User: The target is a DUF5071 domain-containing protein from Bacillaceae.

Target sequence: MIPKNKFDTNAIVQLQQASKEEVVPILPELLTWIQDINWPIATEIVNLLRTYYKETVPYIKNILISDDSIWKYWCLLELIQPMEKNYQLLFYKEVQQLAYHPSESDKIEEIDIIAREILTNRGGSL

Starting binder: MSERRLVRLAPSSPPMEFEGRTFVYYRGRTSDGEHIPLTEVMDGDRVVERTVYLLRDPDNAPELAAELLALVDAYIAERER

Predicted complex (target, then binder):
């Protein structure tokens, strides 16, 4: 159910068949897998995380205020930017902070640019 | 003239070792603002594969990936001069 490595396609099959009661408790662990997305099962993990938008909200907020700018980068691009606008608004405080008051690491990793894109609603297409 | 170019290629996640290969991760950015997740697969000091993983536009991902890899190749070739 939890992938053993970035190439564990069998775990993905198990996750896709799992119930909400089985998946929701492991969402924090699944979110650690998008600290980078440059591997074969990344699409399936991201797609699964997107089906649990509401349940991921508190964990994503914690990522956005963390020191891991690359983790923030992928969370913004792959999880928050595709969300419906009403769900994006749940992160408004965190995204505004990243857009206009980034840390030096966030600025180097261009987190402020992505955050401003989200605030201007550029990801509003279907 | 107005062709987009790769303007930045920076390290992303720490390298990963898996099954005797090293995976090195980069983030690229084009002149028009496109973000490119690039992976290089290393055998020792040699790059044996470059791949762009695109999750935001699955309908056009193969064509976009090929275009972006061409920008990466041009960027690297310029730096090898």
């Amino acid at each position: 159910m939890i992938p053993k490595n970035k190439f564990d396609t069998n775990a993905i099959v198990q996750l896709q068949q799992a119930s909400k009661e089985e998946v929701v408790p492991i969402l924090p662990e699944l979110l650690t897998w998008i600290q980078d997305i440059n591997w074969p099962i990344a699409t399936e993990i991201v797609n699964l995380l997107r089906t649990y938008y509401k349940e991921t909200v508190p964990y994503i907020k914690n990522i956005l205020i963390s020191d891991d700018s690359i983790w923030k980068y992928w969370c913004l691009l792959e999880l928050i930017q595709p969300m419906e606008k009403n769900y994006q608004l749940l992160f408004y405080k965190e995204v505004q902070q990243l857009a206009y008051h980034p840390s030096e690491s966030d600025k180097i990793e261009e987190i402020d640019i992505i955050a401003r894109e989200i605030l201007t609603n550029r990801g509003g297409s279907l | 003239m107005s062709e987009r170019r790769l303007v930045r290629l920076a390290p992303s996640s720490p390298p990963m070792e898996f099954e005797g290969r090293t995976f090195v991760y980069y983030r690229g950015r084009t002149s028009d603002g496109e973000h490119i997740p690039l992976t290089e697969v290393m055998d020792g000091d040699r790059v044996v594969e470059r791949t762009v993983y695109l999750l935001r536009d699955p309908d056009n991902a193969p064509e976009l990936a090929a275009e972006l890899l061409a920008l990466v190749d041009a960027y690297i070739a310029e730096r090898e001069r």

All structures here are modelled, and the binding effects are predicted from them rather than measured.

What does R56→W, in a binder loop, do?

Expert: Predicted binding is reduced, so the starting design remains the incumbent. Neither version docks reliably, leaving no contacts to explain the difference.

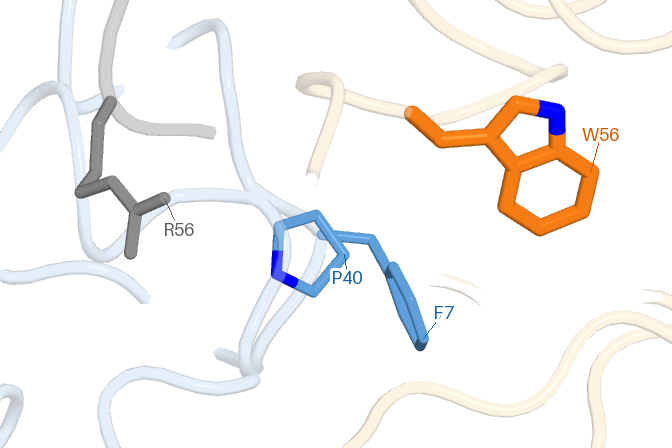
R56→W near target F7 and P40, with the old binder overlaid on the new pose (old side chain gray, new orange, target residues blue). Throughout, dashed lines are the polar contacts of just the one model drawn; the text counts only contacts that most of the models share.

User: And M16→E, in the binder's second strand?

Expert: Computed binding goes up sharply, and this becomes the incumbent. With methionine, the binder has no dependable placement. Glutamate lies against target K6 and forms a salt bridge with it, a charge pairing that probably helps anchor the binder.

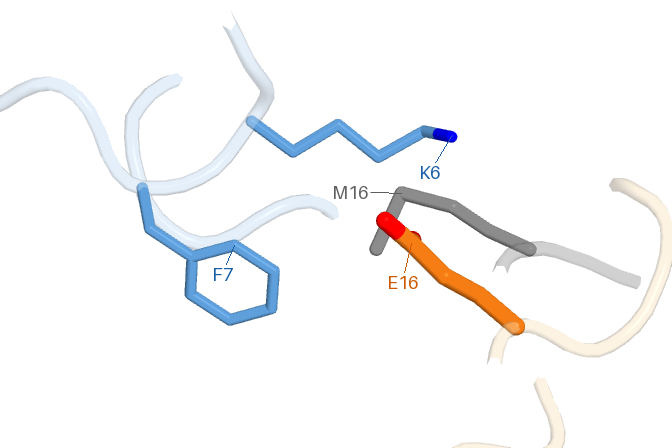
M16→E beside target K6 and F7.

User: What about R27→L, in the third strand?

Expert: It is predicted to be deleterious and is dropped. Arginine rests against target I70, Y73 and W74 while pairing with target E109; leucine only grazes that tryptophan. The binder shifts, gaining some contacts but losing others, including its S12 hydrogen bonds to target D36 and W74. The site seems to suit a long side chain with a positive tip.

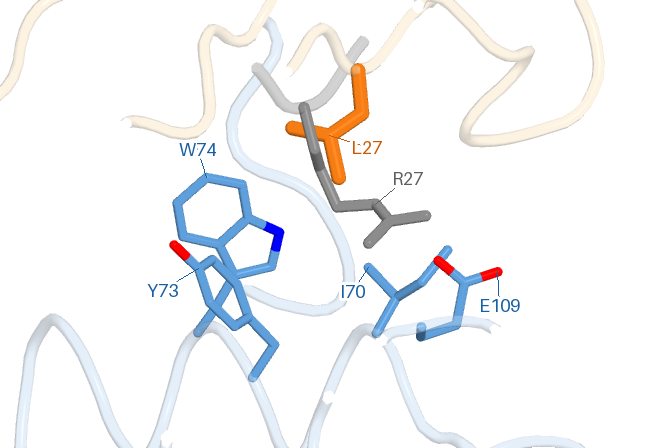
R27→L among target I70, Y73, W74 and E109.

User: How do the loop substitutions S13→T and A61→S fare together?

Expert: Predicted binding is improved, and both are kept. Threonine makes the same hydrogen bonds and packing as serine with target D36 and W39, while binder position 61 has no lasting contact either way. Binder H35 trades packing against target Y73 for a hydrogen bond to target E117, and binder R27 settles against target E109. Neither substitution can be credited alone.

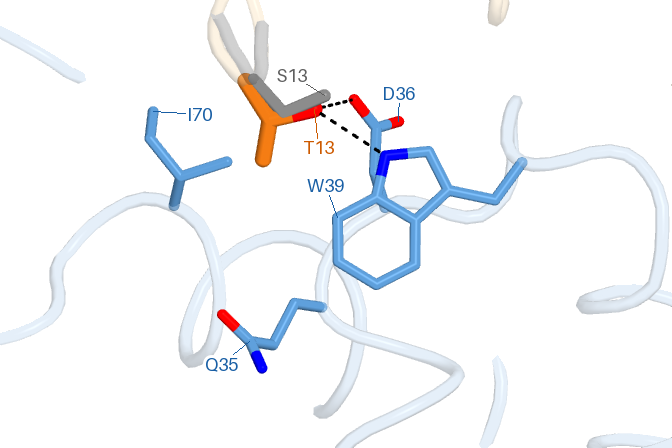
S13→T with target Q35, D36, W39 and I70.

User: Suppose a step combines F23→Y in the third strand with L55→V and N60→P in loops.

Expert: That gives a better predicted binder, and all three join the incumbent. Either ring at binder position 23 lies against target F7. Position 55 moves from target T43, V46 and R50 to the hydrophobic target L77, while position 60 has no consistent partner. Binder R8 gains a salt bridge to target E109, and binder Y53 loses its packing against target T43. The individual contributions cannot be separated.

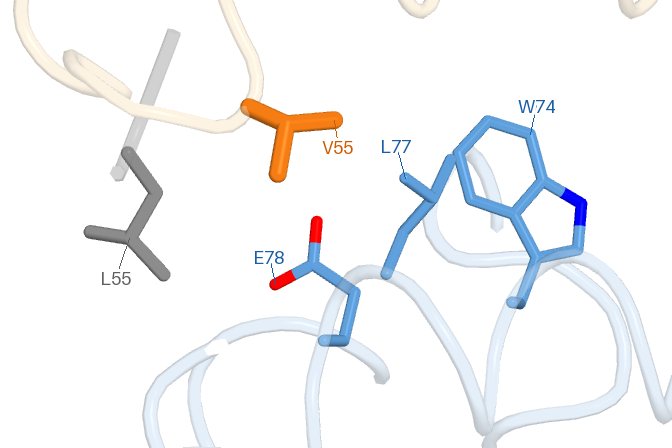
L55→V near target W74, L77 and E78, with the old binder overlaid on the new pose.

User: What happens with E16→H?

Expert: Computed binding goes down steeply, so glutamate stays. Histidine touches target K6 and W39 but makes no salt bridge. Extra packing apparently cannot replace the negative charge.

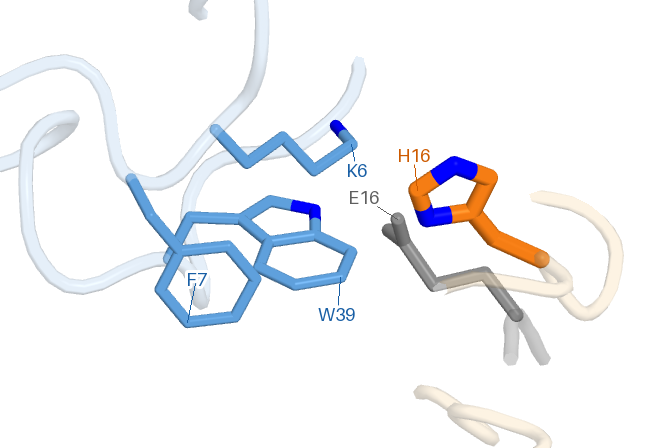
E16→H beside target K6, F7 and W39.

User: And P37→I, in the fourth strand?

Expert: It is a large predicted loss and is discarded. Proline nestles against target I37 and W74, whereas the isoleucine variant cannot be placed reliably. The compact ring may fit where a branched side chain does not.

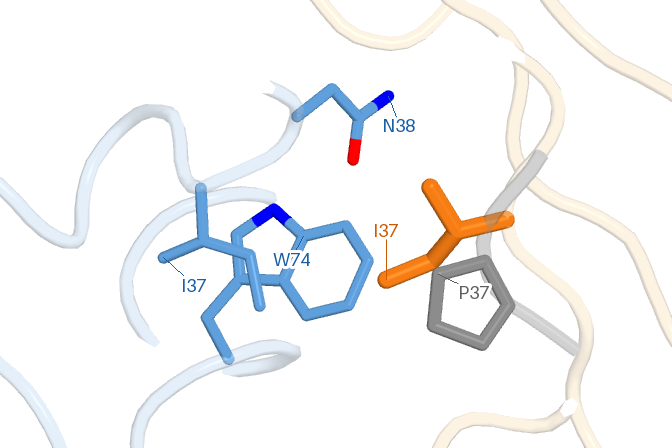
P37→I with target I37, N38 and W74.

User: What about E16→G with T39→N in the fourth strand and Y53→L in a loop?

Expert: Predicted binding is greatly reduced, and the incumbent stands. The original residues supply the salt bridge to target K6, a hydrogen bond to target N38 and another to the backbone of target I37, respectively. The variant has no convincing binding mode, perhaps because several polar links are disturbed at once.

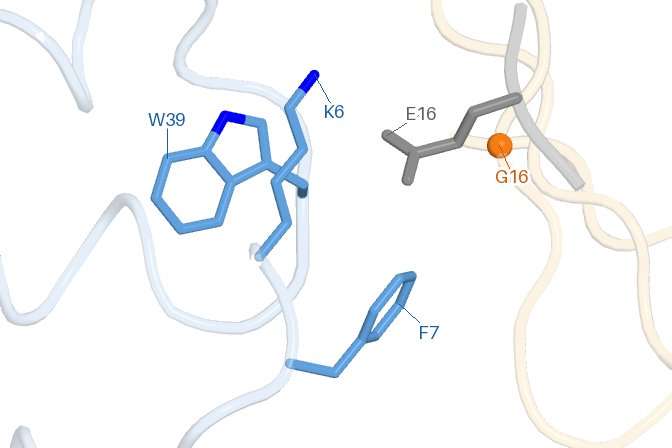
E16→G near target K6, F7 and W39.

User: How do S12→A in a loop, F18→R in the second strand and R27→F fare?

Expert: They make a far poorer predicted binder, and none is kept. Its placement is uncertain, so only the old contacts offer clues. Alanine lacks the hydroxyl that bonds to target D36 and W74, arginine replaces a ring lying against target F7, and phenylalanine cannot pair with the charge of target E109.

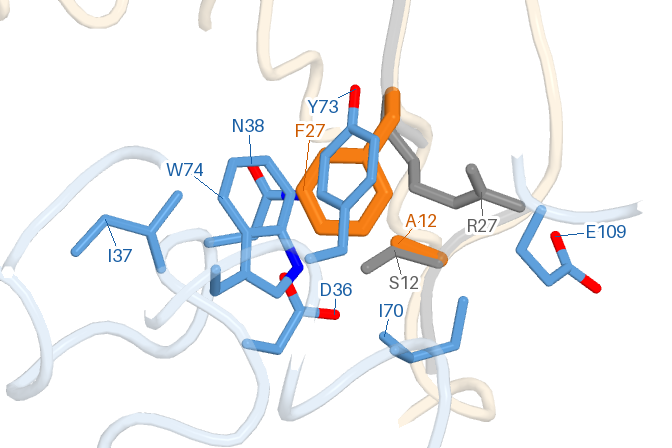
R27→F and S12→A near target D36, I70, Y73, W74 and E109, with the variant overlaid on the earlier pose.

User: And F18→P with H35→R, in the fourth strand?

Expert: The pair is predicted to be strongly deleterious and is set aside. In the incumbent, F18 meets target F7, while H35 hydrogen-bonds to target Y73 and E117 and lies against target L77 and I114. The variant does not dock dependably. Proline may distort its strand, or arginine may not fit the histidine's site.

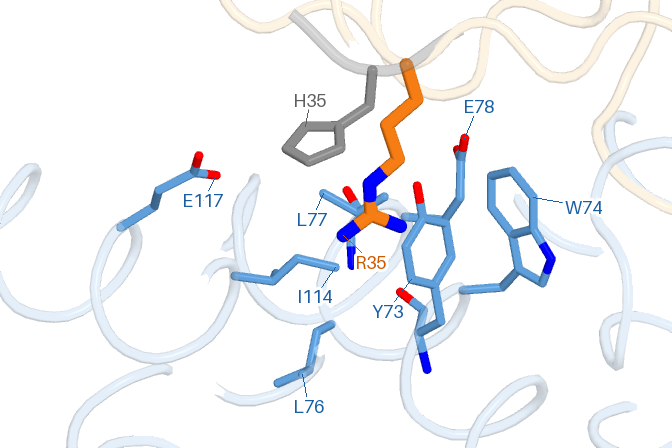
H35→R near target Y73, L77, I114 and E117, with the variant overlaid on the earlier pose.

User: What comes of P11→N in the first strand, E16→G, and L38→I in the fourth?

Expert: Computed binding goes down markedly, so the incumbent holds. Glycine loses the salt bridge to target K6 and only brushes target W39. Binder position 11 gives up a faint contact with target I70, while position 38 keeps its backbone hydrogen bond to target N38. Binder S12 loses both its hydrogen bonds, and binder T13 its backbone bond to target D36, so the cost may extend beyond the missing charge.

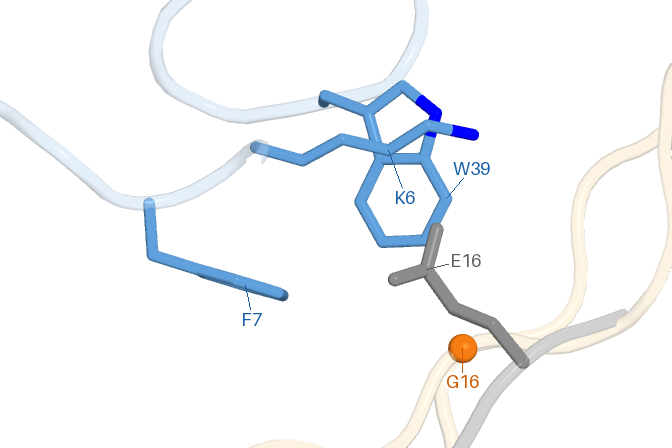
E16→G with target K6, F7 and W39.

User: What does H35→V do alone?

Expert: It brings a large predicted loss, and histidine stays. Valine touches target W74 and L77 but cannot hydrogen-bond to target Y73 or E117. Binder R27 also loses its packing against target I70, and binder P37 against target W74. Hydrophobic contact alone seems insufficient here.

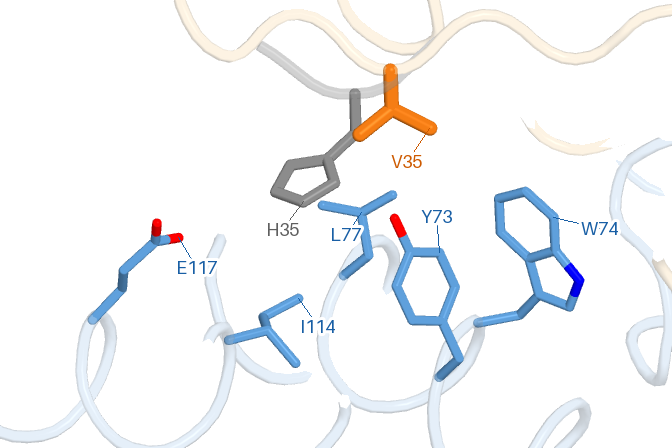
H35→V among target Y73, W74, L77, I114 and E117.

User: And S12→A with V55→L?

Expert: Predicted binding is much reduced, so neither is adopted. In the incumbent, S12 bonds to target D36 and W74, and V55 rests on target L77; the variant has no trustworthy placement. Leucine is compatible with docking in earlier designs, which points toward the missing hydroxyl, though this step does not isolate it.

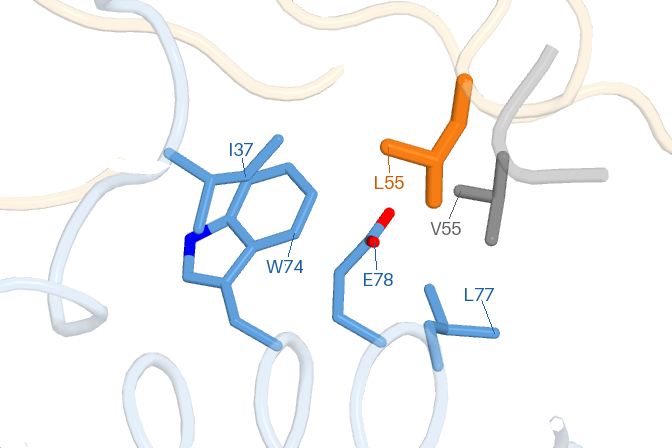
V55→L near target I37, W74, L77 and E78.

User: How about P37→F?

Expert: This is a much poorer predicted binder, and proline remains. Its fit against target I37 and W74 gives way to uncertain docking, as with isoleucine. Either proline's small size or its constrained backbone could be what matters.

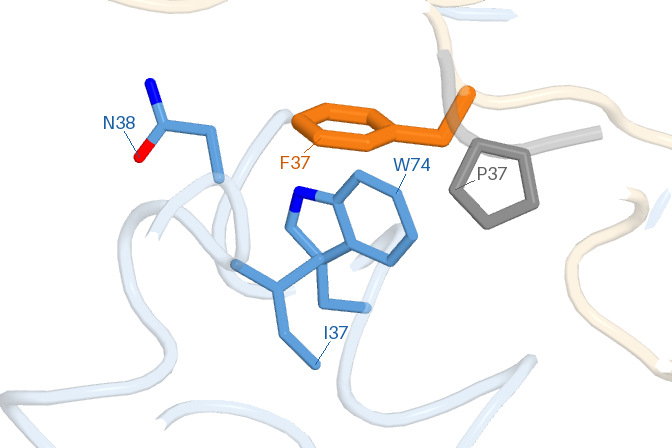
P37→F beside target I37, N38 and W74.

User: What if E16→N accompanies R27→H?

Expert: Computed binding goes down heavily, and both are dropped. Largely neutral side chains replace the salt-bridge partners of target K6 and E109, and no reliable complex emerges. That fits the earlier single substitutions at both positions.

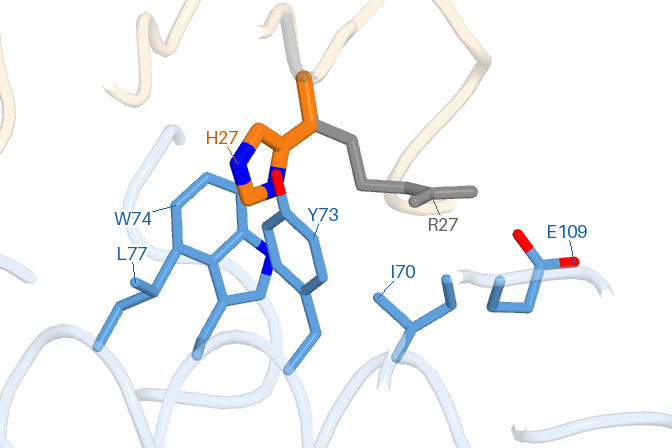
R27→H near target I70, Y73, W74 and E109, with the variant overlaid on the earlier pose.

User: And T13→S with Y23→I?

Expert: Together they are a predicted loss, leaving the incumbent in place. Serine preserves threonine's contacts with target D36 and W39, but isoleucine hardly reaches target F7, where tyrosine packs. Losing the aromatic pairing is a plausible cause, although serine may contribute.

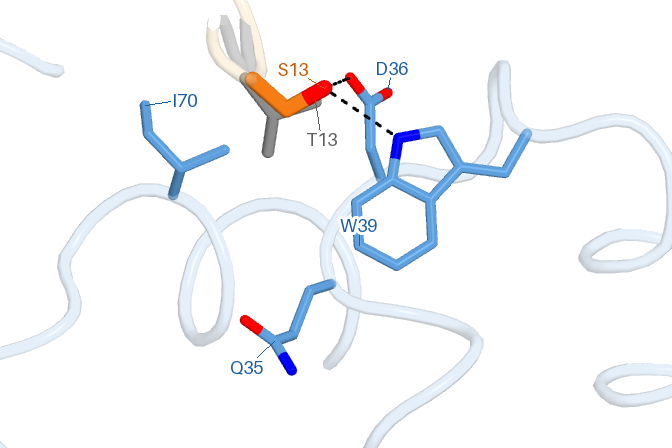
T13→S with target Q35, D36, W39 and I70.

User: What about E16→M with L38→I?

Expert: Predicted binding is sharply reduced, and neither is kept. Methionine still lies against target K6, without the salt bridge, and isoleucine retains the backbone bond to target N38. Binder S12 and T13 lose some of their hydrogen bonds to target D36 and W39. The missing charge is again a likely cause, though L38→I is never tested alone.

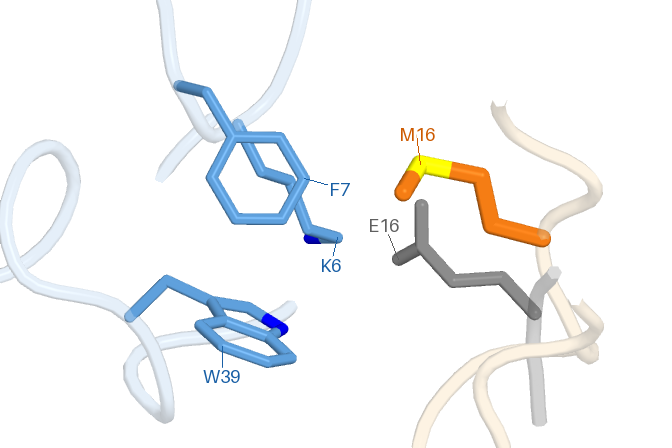
E16→M beside target K6, F7 and W39.

User: Which design is best overall, and what does this target want?

Expert: The best carries S13→T, M16→E, F23→Y, L55→V, N60→P and A61→S. It is a far better predicted binder than the start, with a confidently modelled interface.

Its sequence: MSERRLVRLAPSTPPEEFEGRTYVYYRGRTSDGEHIPLTEVMDGDRVVERTVYLVRDPDPSPELAAELLALVDAYIAERER

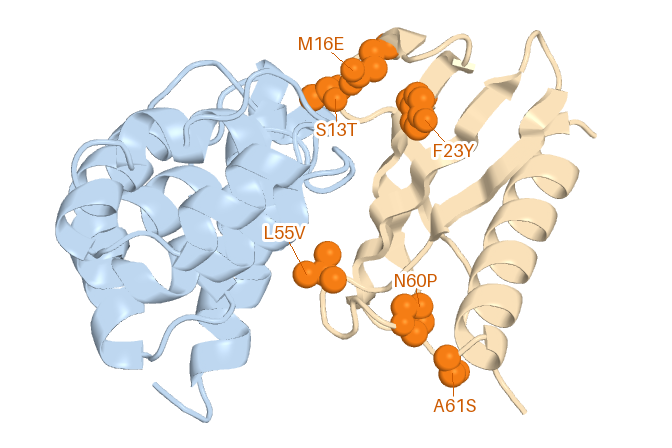
The whole final complex, with the target pale blue, the binder pale orange and side chains that differ from the start as orange spheres.

The predictions favor complementary charges: glutamate at binder position 16 for target K6, and arginine at 27, reaching across target I70, Y73 and W74 to E109. Binder R8 and R29 add salt bridges at target E109 and E110, though neither is varied. Single substitutions also support histidine at 35, which combines packing with hydrogen bonds, and a compact proline at 37.

Less directly, the combined steps favor small hydroxyl side chains at binder positions 12 and 13 facing target D36, aromatic rings at 18 and 23 against target F7, and valine at 55 beside target L77. Binder T39, Y53 and the backbones of Y26 and L38 supply hydrogen bonds around target I37 and N38.

The predictions disfavor removing the charge at binder position 16 or 27, a purely hydrophobic residue like valine at 35, and bulky replacements for the proline at 37.